The target was a DUF930 domain-containing protein.

Target sequence: MQKAKSIFGGALLLGSALILTPAKAAGELSQAQQAMIASQIKELKAPEERAVAAGWSDAKKVAEFICRPLALSELQKWNKQADRVFLGTDDPRTLDLTDNHLLSGSGDVRTGNDWTSFKFTCELDPQTGKARSFESDLSSR

Starting nanobody, numbered sequentially along the chain: QLQLVESGGGLVQAGGSMRLSCAASRNIDFYDMGWHRQAPGKQRELVAKIEGSSTSYADSVKGRFTISRDNTKNTVYLQMNSLKVEDTAVYYCAAILSSLSFLYWGQGTQVTVSS

Folding the sequences together gives this model.
């Protein structure tokens, strides 16, 4: 007598295959991304800076702690005098976080005494918590 | 949230002097502070900044303008001497958290230099 479990166990562990396609966590950062952000907030010396950053949206936390370091180095290739890069503001319309893979929005860069506005995309690596790439469009917004 | 309020602007004759003040709603010890200006039809430009004890100035104002801060009063100043007509602009106080790229602006104060 063949075990009905062998057929259900093998094929109906497609319920396990259904588990392989769980609903994507909408907008939720990966564990590596959350750890990167938490580590960067902890490194802030001033309690006020930690409080400000802790209150930000996920999009702004990703912008500041994951994308901005790469953004600064890339914008310095465009102009070596770039010394401050701002990715978005506290206005939610300035940043758009698509799942945990892509941040896009508007930003500003200071070069010497001048400000230049840009639109950008920042590709994310959820497995490492780092930015994969940063591209900007420095035409007028 | 940090609030910045500029004062001291107005009308002044060319060659004259004016002092702008920027009162902050909280402790400014952890902020890099600056003055920017925007003339009609121009982009906003950095005029002066004070970051810790370091100051720097736009070339157009060096020797005429002095930025200073009084952390006990949470106030930043811009002393403007030998004013020129081209100094006419709205002047904005700005604050950046020293470790973060988050920028606060004041509402601005008009400076008008007449010949």
């Amino acid at each position: 007598m063949q075990k009905a479990k062998s057929i259900f166990g093998g094929a109906l562990l497609l319920g396990s295959a259904l588990i392989l396609t769980p609903a994507k966590a909408a907008g939720e950062l990966s564990q590596a991304q959350q750890a990167m952000i938490a580590s960067q907030i902890k490194e802030l010396k001033a309690p006020e800076e930690r409080a400000v950053a802790a209150g930000w949206s996920d999009a702004k936390k990703v912008a500041e702690f994951i994308c901005r370091p790469l953004a600064l180095s890339e914008l310095q290739k465009w102009n070596k005098q770039a010394d401050r890069v701002f990715l978005g503001t506290d206005d939610p319309r300035t940043l758009d976080l698509t799942d945990n893979h892509l941040l896009s929005g508007s930003g500003d860069v200071r070069t010497g005494n001048d400000w230049t506005s840009f639109k950008f995309t920042c590709e994310l690596d959820p497995q490492t918590g780092k930015a994969r790439s940063f591209e900007s469009d420095l035409s007028s917004r | 949230q940090l609030q910045l309020v500029e004062s001291g602007g107005g009308l002044v004759q060319a060659g004259g002097s004016m002092r702008l003040s920027c009162a902050a709603s909280r402790n400014i010890d952890f902020y890099d502070m600056g003055w920017h200006r925007q003339a009609p039809g121009k982009q906003r430009e950095l005029v002066a900044k004070i970051e810790g004890s370091s100051t720097s100035y736009a070339d157009s104002v060096k020797g005429r303008f002095t930025i200073s801060r009084d952390n006990t009063k949470n106030t930043v100043y811009l002393q403007m001497n030998s004013l020129k007509v081209e100094d006419t602009a709205v002047y904005y106080c700005a604050a950046i958290l020293s470790s973060l790229s988050f920028l606060y602006w004041g509402q601005g104060t008009q400076v008008t230099v007449s010949s």

All structures and outcomes here came from computational prediction, not from experiment.

The first variant, L100W in CDR3, was predicted to bind worse than the starting design. Leu100 had nestled among the target's Leu44, Glu49, Trp56, Glu64 and Phe65. With tryptophan, no reliable binding mode emerged, suggesting that the indole ring was too large for this partly hydrophobic pocket.

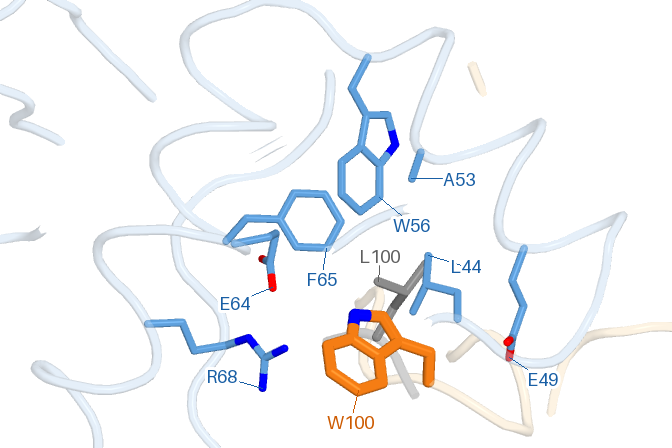
L100W beside target Leu44, Trp56 and Phe65, with the old side chain gray, the new one orange and target residues blue. Only one of the repeated predictions is pictured each time, with dashes for its possible hydrogen bonds; the text counts only contacts that most of the models share.

L97E, also in CDR3, weakened predicted binding. Leu97 had rested against target Glu49 and Val52, and the variant could not be placed with confidence. Glutamate probably sacrificed a nonpolar contact while bringing two negative charges together.

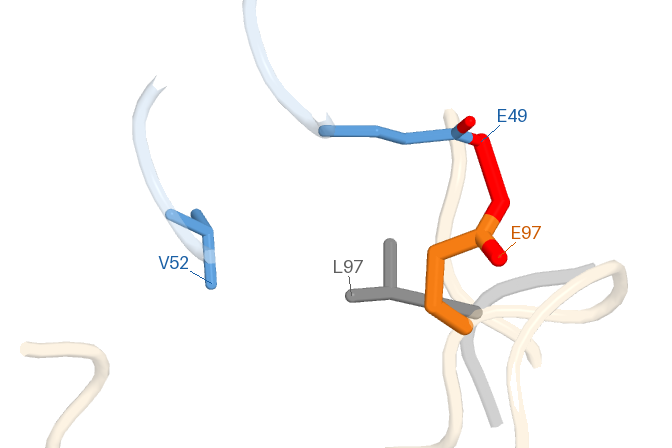
L97E with target Glu49 and Val52.

With E51W in CDR2, predicted binding was weaker. Glu51 had formed a salt bridge with target Arg110, which a neutral tryptophan could not reproduce. The modelled complex was uncertain, so either lost charge or added bulk could have been responsible.

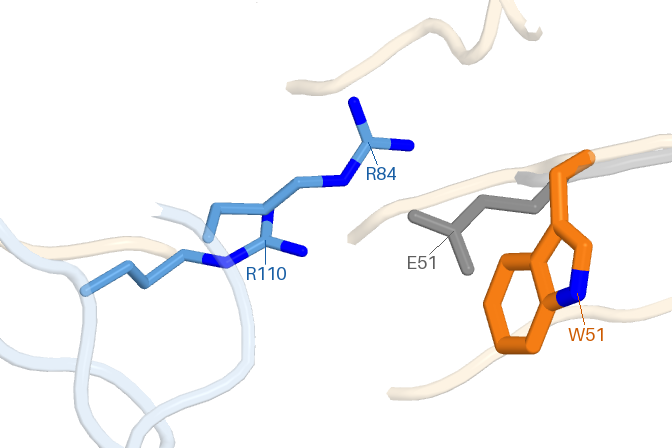
E51W laid onto the earlier pose, with target Arg84 and Arg110.

The CDR1 edit F30N left predicted binding about the same and was not kept. Phe30 had lain against target Ala46, whereas Asn30 only grazed target Glu48. The binder's Ser98 also lost a backbone hydrogen bond to target Glu49, so neither that bond nor the aromatic ring seemed essential.

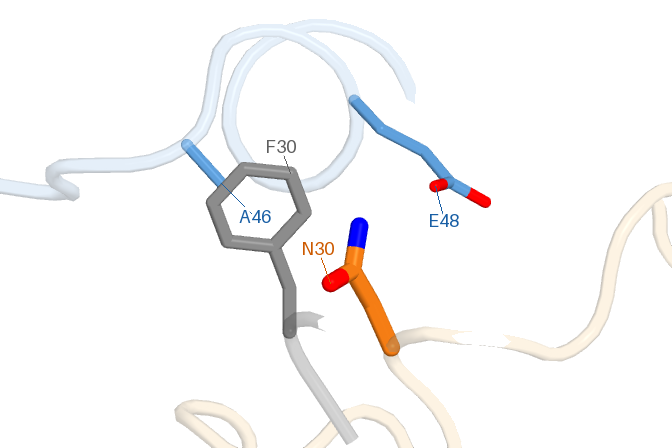
F30N with target Ala46 and Glu48.

D32L in CDR1 was predicted to bind worse. Asp32 had formed a salt bridge with target Arg84, and the leucine variant had no dependable placement. A nonpolar side chain was probably a poor partner for that positive charge.

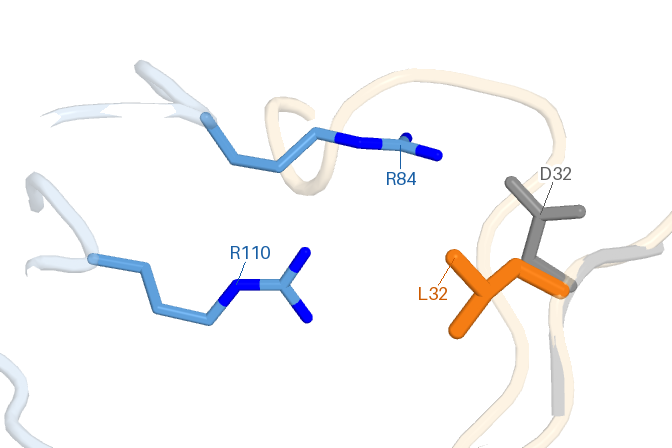
D32L laid onto the earlier pose, with target Arg84 and Arg110.

R26K in CDR1 made little difference to predicted binding, and the starting design remained the current lead. Arg26 had made a salt bridge with target Glu48, which Lys26 scarcely reached. That pairing appeared to contribute little.

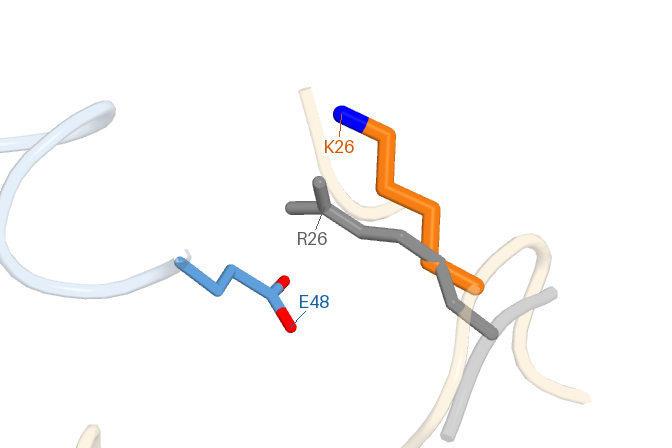
R26K with target Glu48.

F102A in CDR3 was predicted to bind far better and became the current lead. Phe102 had pressed against target Trp56, Lys60 and Asp90, while Ala102 only brushed the surface. The binder's Leu100 gained contact with target Val52, and its Ser101 added a hydrogen bond to target Glu64, although its His36 and Ser98 gave up contacts. Removing the ring may have let the neighbouring loop residues settle more closely.

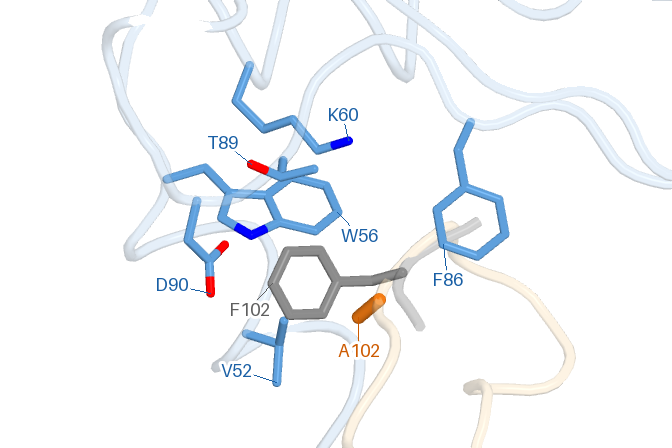
F102A with target Val52, Trp56, Lys60, Phe86 and Asp90.

Adding L100I strengthened predicted binding, and this edit was carried forward too. Ile100 kept the leucine's contacts with target Leu44, Glu49, Val52, Trp56 and Phe65, lost that with Glu64, and gained a backbone hydrogen bond to target Arg84. The binder's Lys49 also came to rest against target Arg110. Isoleucine has the same size as leucine but branches nearer the backbone, which may have suited the loop's shape.

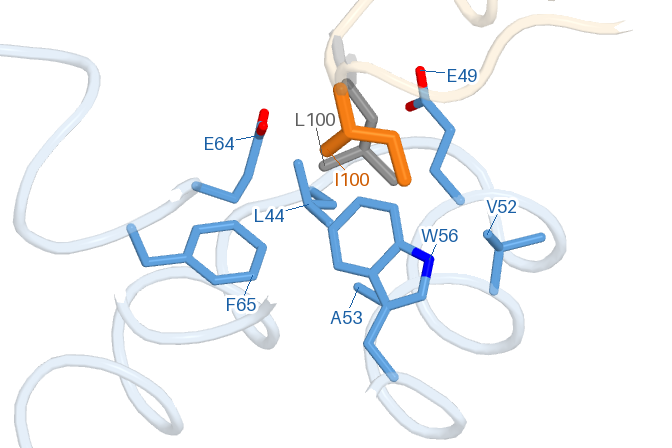
L100I with target Leu44, Val52, Trp56 and Phe65.

Predicted binding was far weaker with Y104G, at the end of CDR3. Tyr104 had only skimmed target Val52, and Gly104 made no lasting contact. Yet the binder shifted, its Tyr31 losing hold of target Glu48 and its Asp32 parting from target Arg84. The tyrosine may have supported the loop in a way that flexible glycine could not.

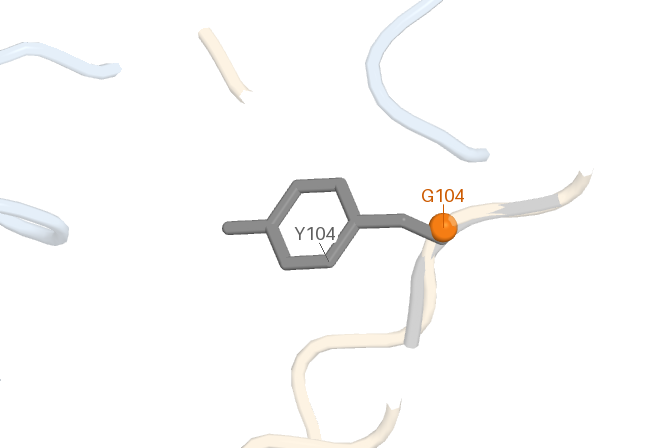
Y104G, with the old binder laid onto the new pose.

F30R in CDR1 was predicted to bind far worse than the current lead. Arg30 lay against target Ala46 just as Phe30 had, so the contacts did not explain the drop.

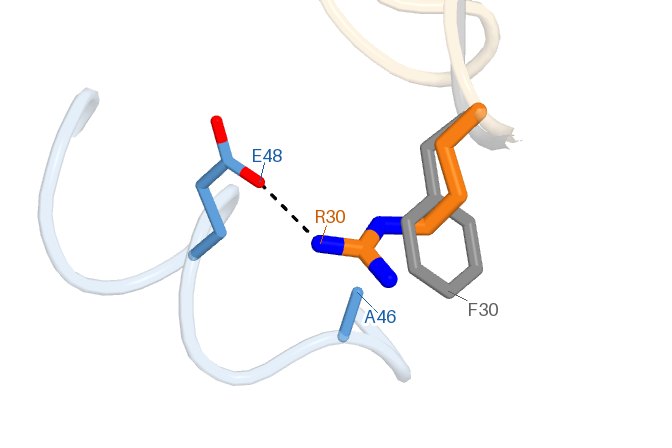
F30R with target Ala46 and Glu48.

The CDR3 edit I96F made predicted binding much weaker. Ile96 had fitted against target Arg84, Phe86 and Trp115, and no convincing complex formed with phenylalanine. The space between these large side chains probably could not accept a rigid ring.

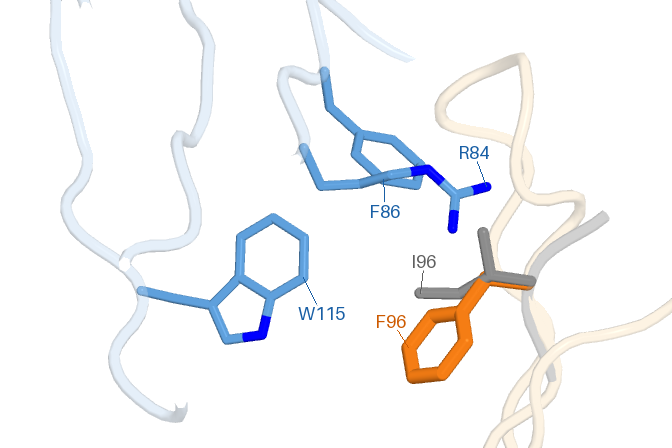
I96F laid onto the earlier pose, with target Arg84, Phe86 and Trp115.

The double variant F30R+K49T was predicted to bind far worse. Arg30 retained contact with target Ala46 and added a salt bridge to target Glu49. In CDR2, the binder's Lys49 had touched target Arg110 despite their like charges, and had hydrogen-bonded to target Asn113 and the Gly112 backbone. The shorter Thr49 kept none of this. Because F30R alone had also fared badly, the effect of K49T remained unclear.

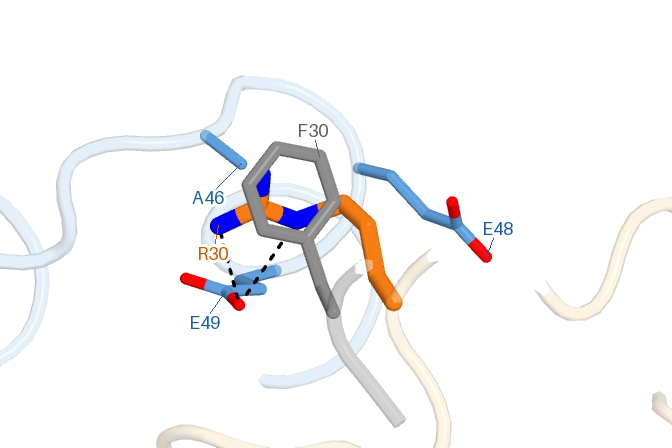
The F30R edit of F30R+K49T, with target Ala46, Glu48 and Glu49.

Y31F in CDR1 gave weaker predicted binding. Tyr31 had both leaned on target Glu48 and hydrogen-bonded to it, whereas Phe31 made no persistent contact. Since only the hydroxyl was removed, its hydrogen bond probably held the ring in place.

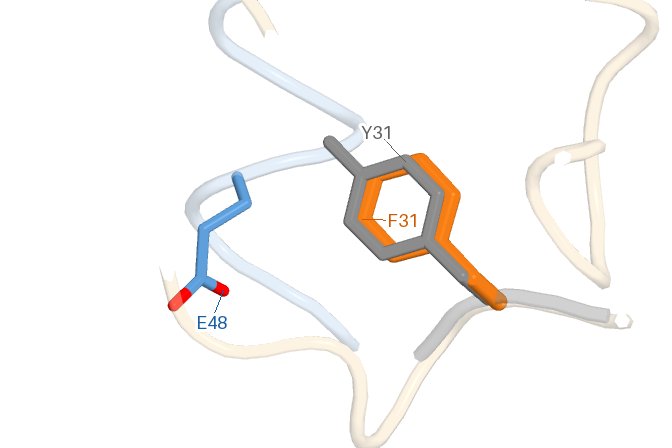
Y31F with target Glu48.

I100V in CDR3 was predicted to bind worse. Val100 still touched target Leu44, Glu49, Trp56 and Phe65, but lost the contact with target Val52 and the backbone hydrogen bond to target Arg84. One carbon smaller than isoleucine, valine seemed to underfill the pocket that tryptophan had apparently crowded.

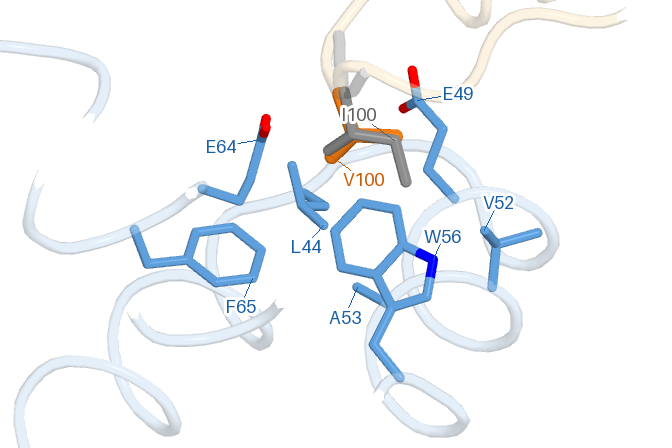
I100V with target Leu44, Val52, Trp56 and Phe65.

With Y31K, predicted binding fell sharply. Although lysine might have paired with target Glu48, Lys31 found no stable partner, and the tyrosine's packing and hydrogen bond were gone. The binder's neighbouring Phe30 also left target Ala46. An opposite charge was apparently no substitute for a hydroxyl positioned by a rigid ring.

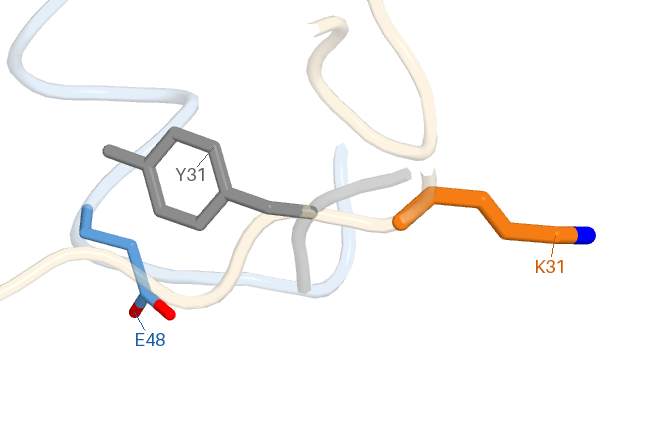
Y31K with target Glu48.

S98P in CDR3 weakened predicted binding. Ser98 had made only glancing contact with target Glu49 and Arg84, and Pro98 sat more firmly against that glutamate. However, the binder's Asp32 lost its salt bridge to target Arg84, and its Phe30 drew away from target Ala46. Proline's restricted backbone may have disturbed the wider fit.

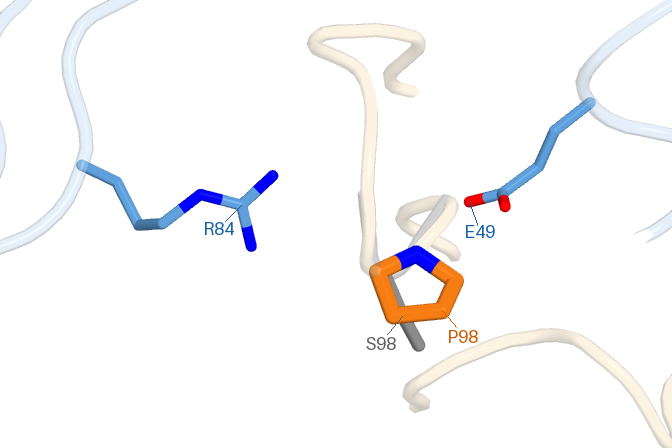
S98P with target Glu49 and Arg84.

D32E+M33V in CDR1 was predicted to bind better and became the current lead. Asp32 had paired with target Arg84 alone, whereas the longer Glu32 bridged both Arg84 and Arg110. Neither Met33 nor Val33 steadily touched the target. In the binder's framework, His36 gained packing and a hydrogen bond with target Trp115, and Leu46 met target Arg110, while Glu51 in CDR2 lost its salt bridge to that arginine. The reach of Glu32 offered a plausible explanation, but neither edit was tested alone.

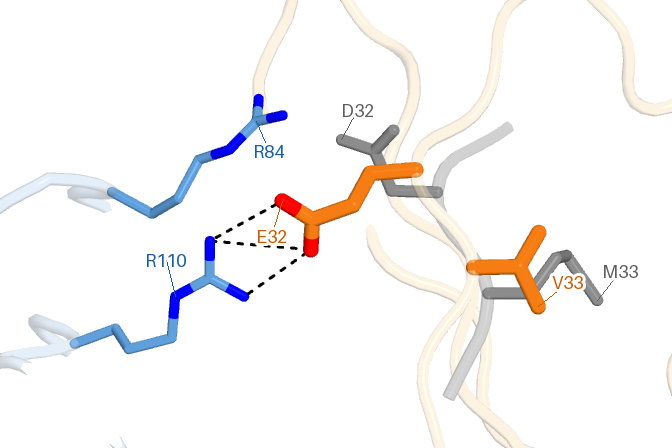
D32E+M33V with target Arg84 and Arg110.

The best design overall carried D32E+M33V+L100I+F102A. It was predicted to bind far better than the start, with a confidently modelled interface.

Final sequence: QLQLVESGGGLVQAGGSMRLSCAASRNIDFYEVGWHRQAPGKQRELVAKIEGSSTSYADSVKGRFTISRDNTKNTVYLQMNSLKVEDTAVYYCAAILSSISALYWGQGTQVTVSS

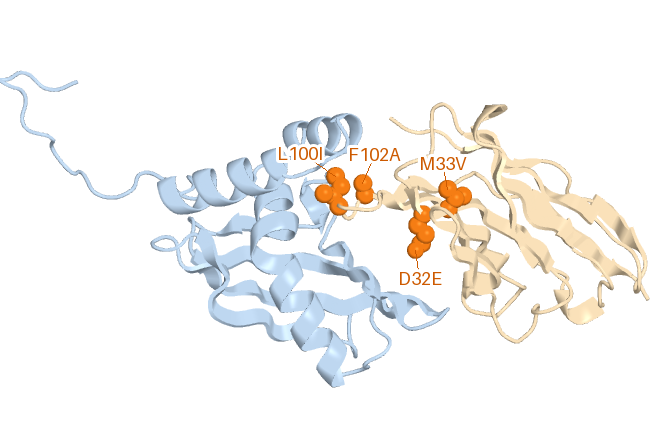
The whole final complex, with the target pale blue, the binder pale orange and side chains that differ from the start as orange spheres.

For this target, the predictions favored a CDR3 built around medium-sized aliphatic side chains. Ile100 filled the pocket lined by target Leu44, Val52, Trp56 and Phe65, Leu97 covered target Glu49 and Val52, and Ile96 lay against target Arg84 and Phe86. The same loop did best with a small residue at 102, serine at 98 and tyrosine at 104. Its Ser99 and Ser101, never varied, supplied hydrogen bonds to target Glu49, Glu64 and Arg68.

Outside CDR3, the predictions favored Tyr31, with its hydroxyl directed at target Glu48, and acidic residues at binder positions 32 and 51 facing target Arg84 and Arg110, best of all with Glu32 and Val33 together. On the binder, they disfavored aromatic bulk at 51, 96, 100 or 102, the smaller valine at 100, glutamate at 97, leucine at 32 and arginine at 30. Proline at 98 and glycine at 104, both of which alter backbone freedom, also weakened predicted binding.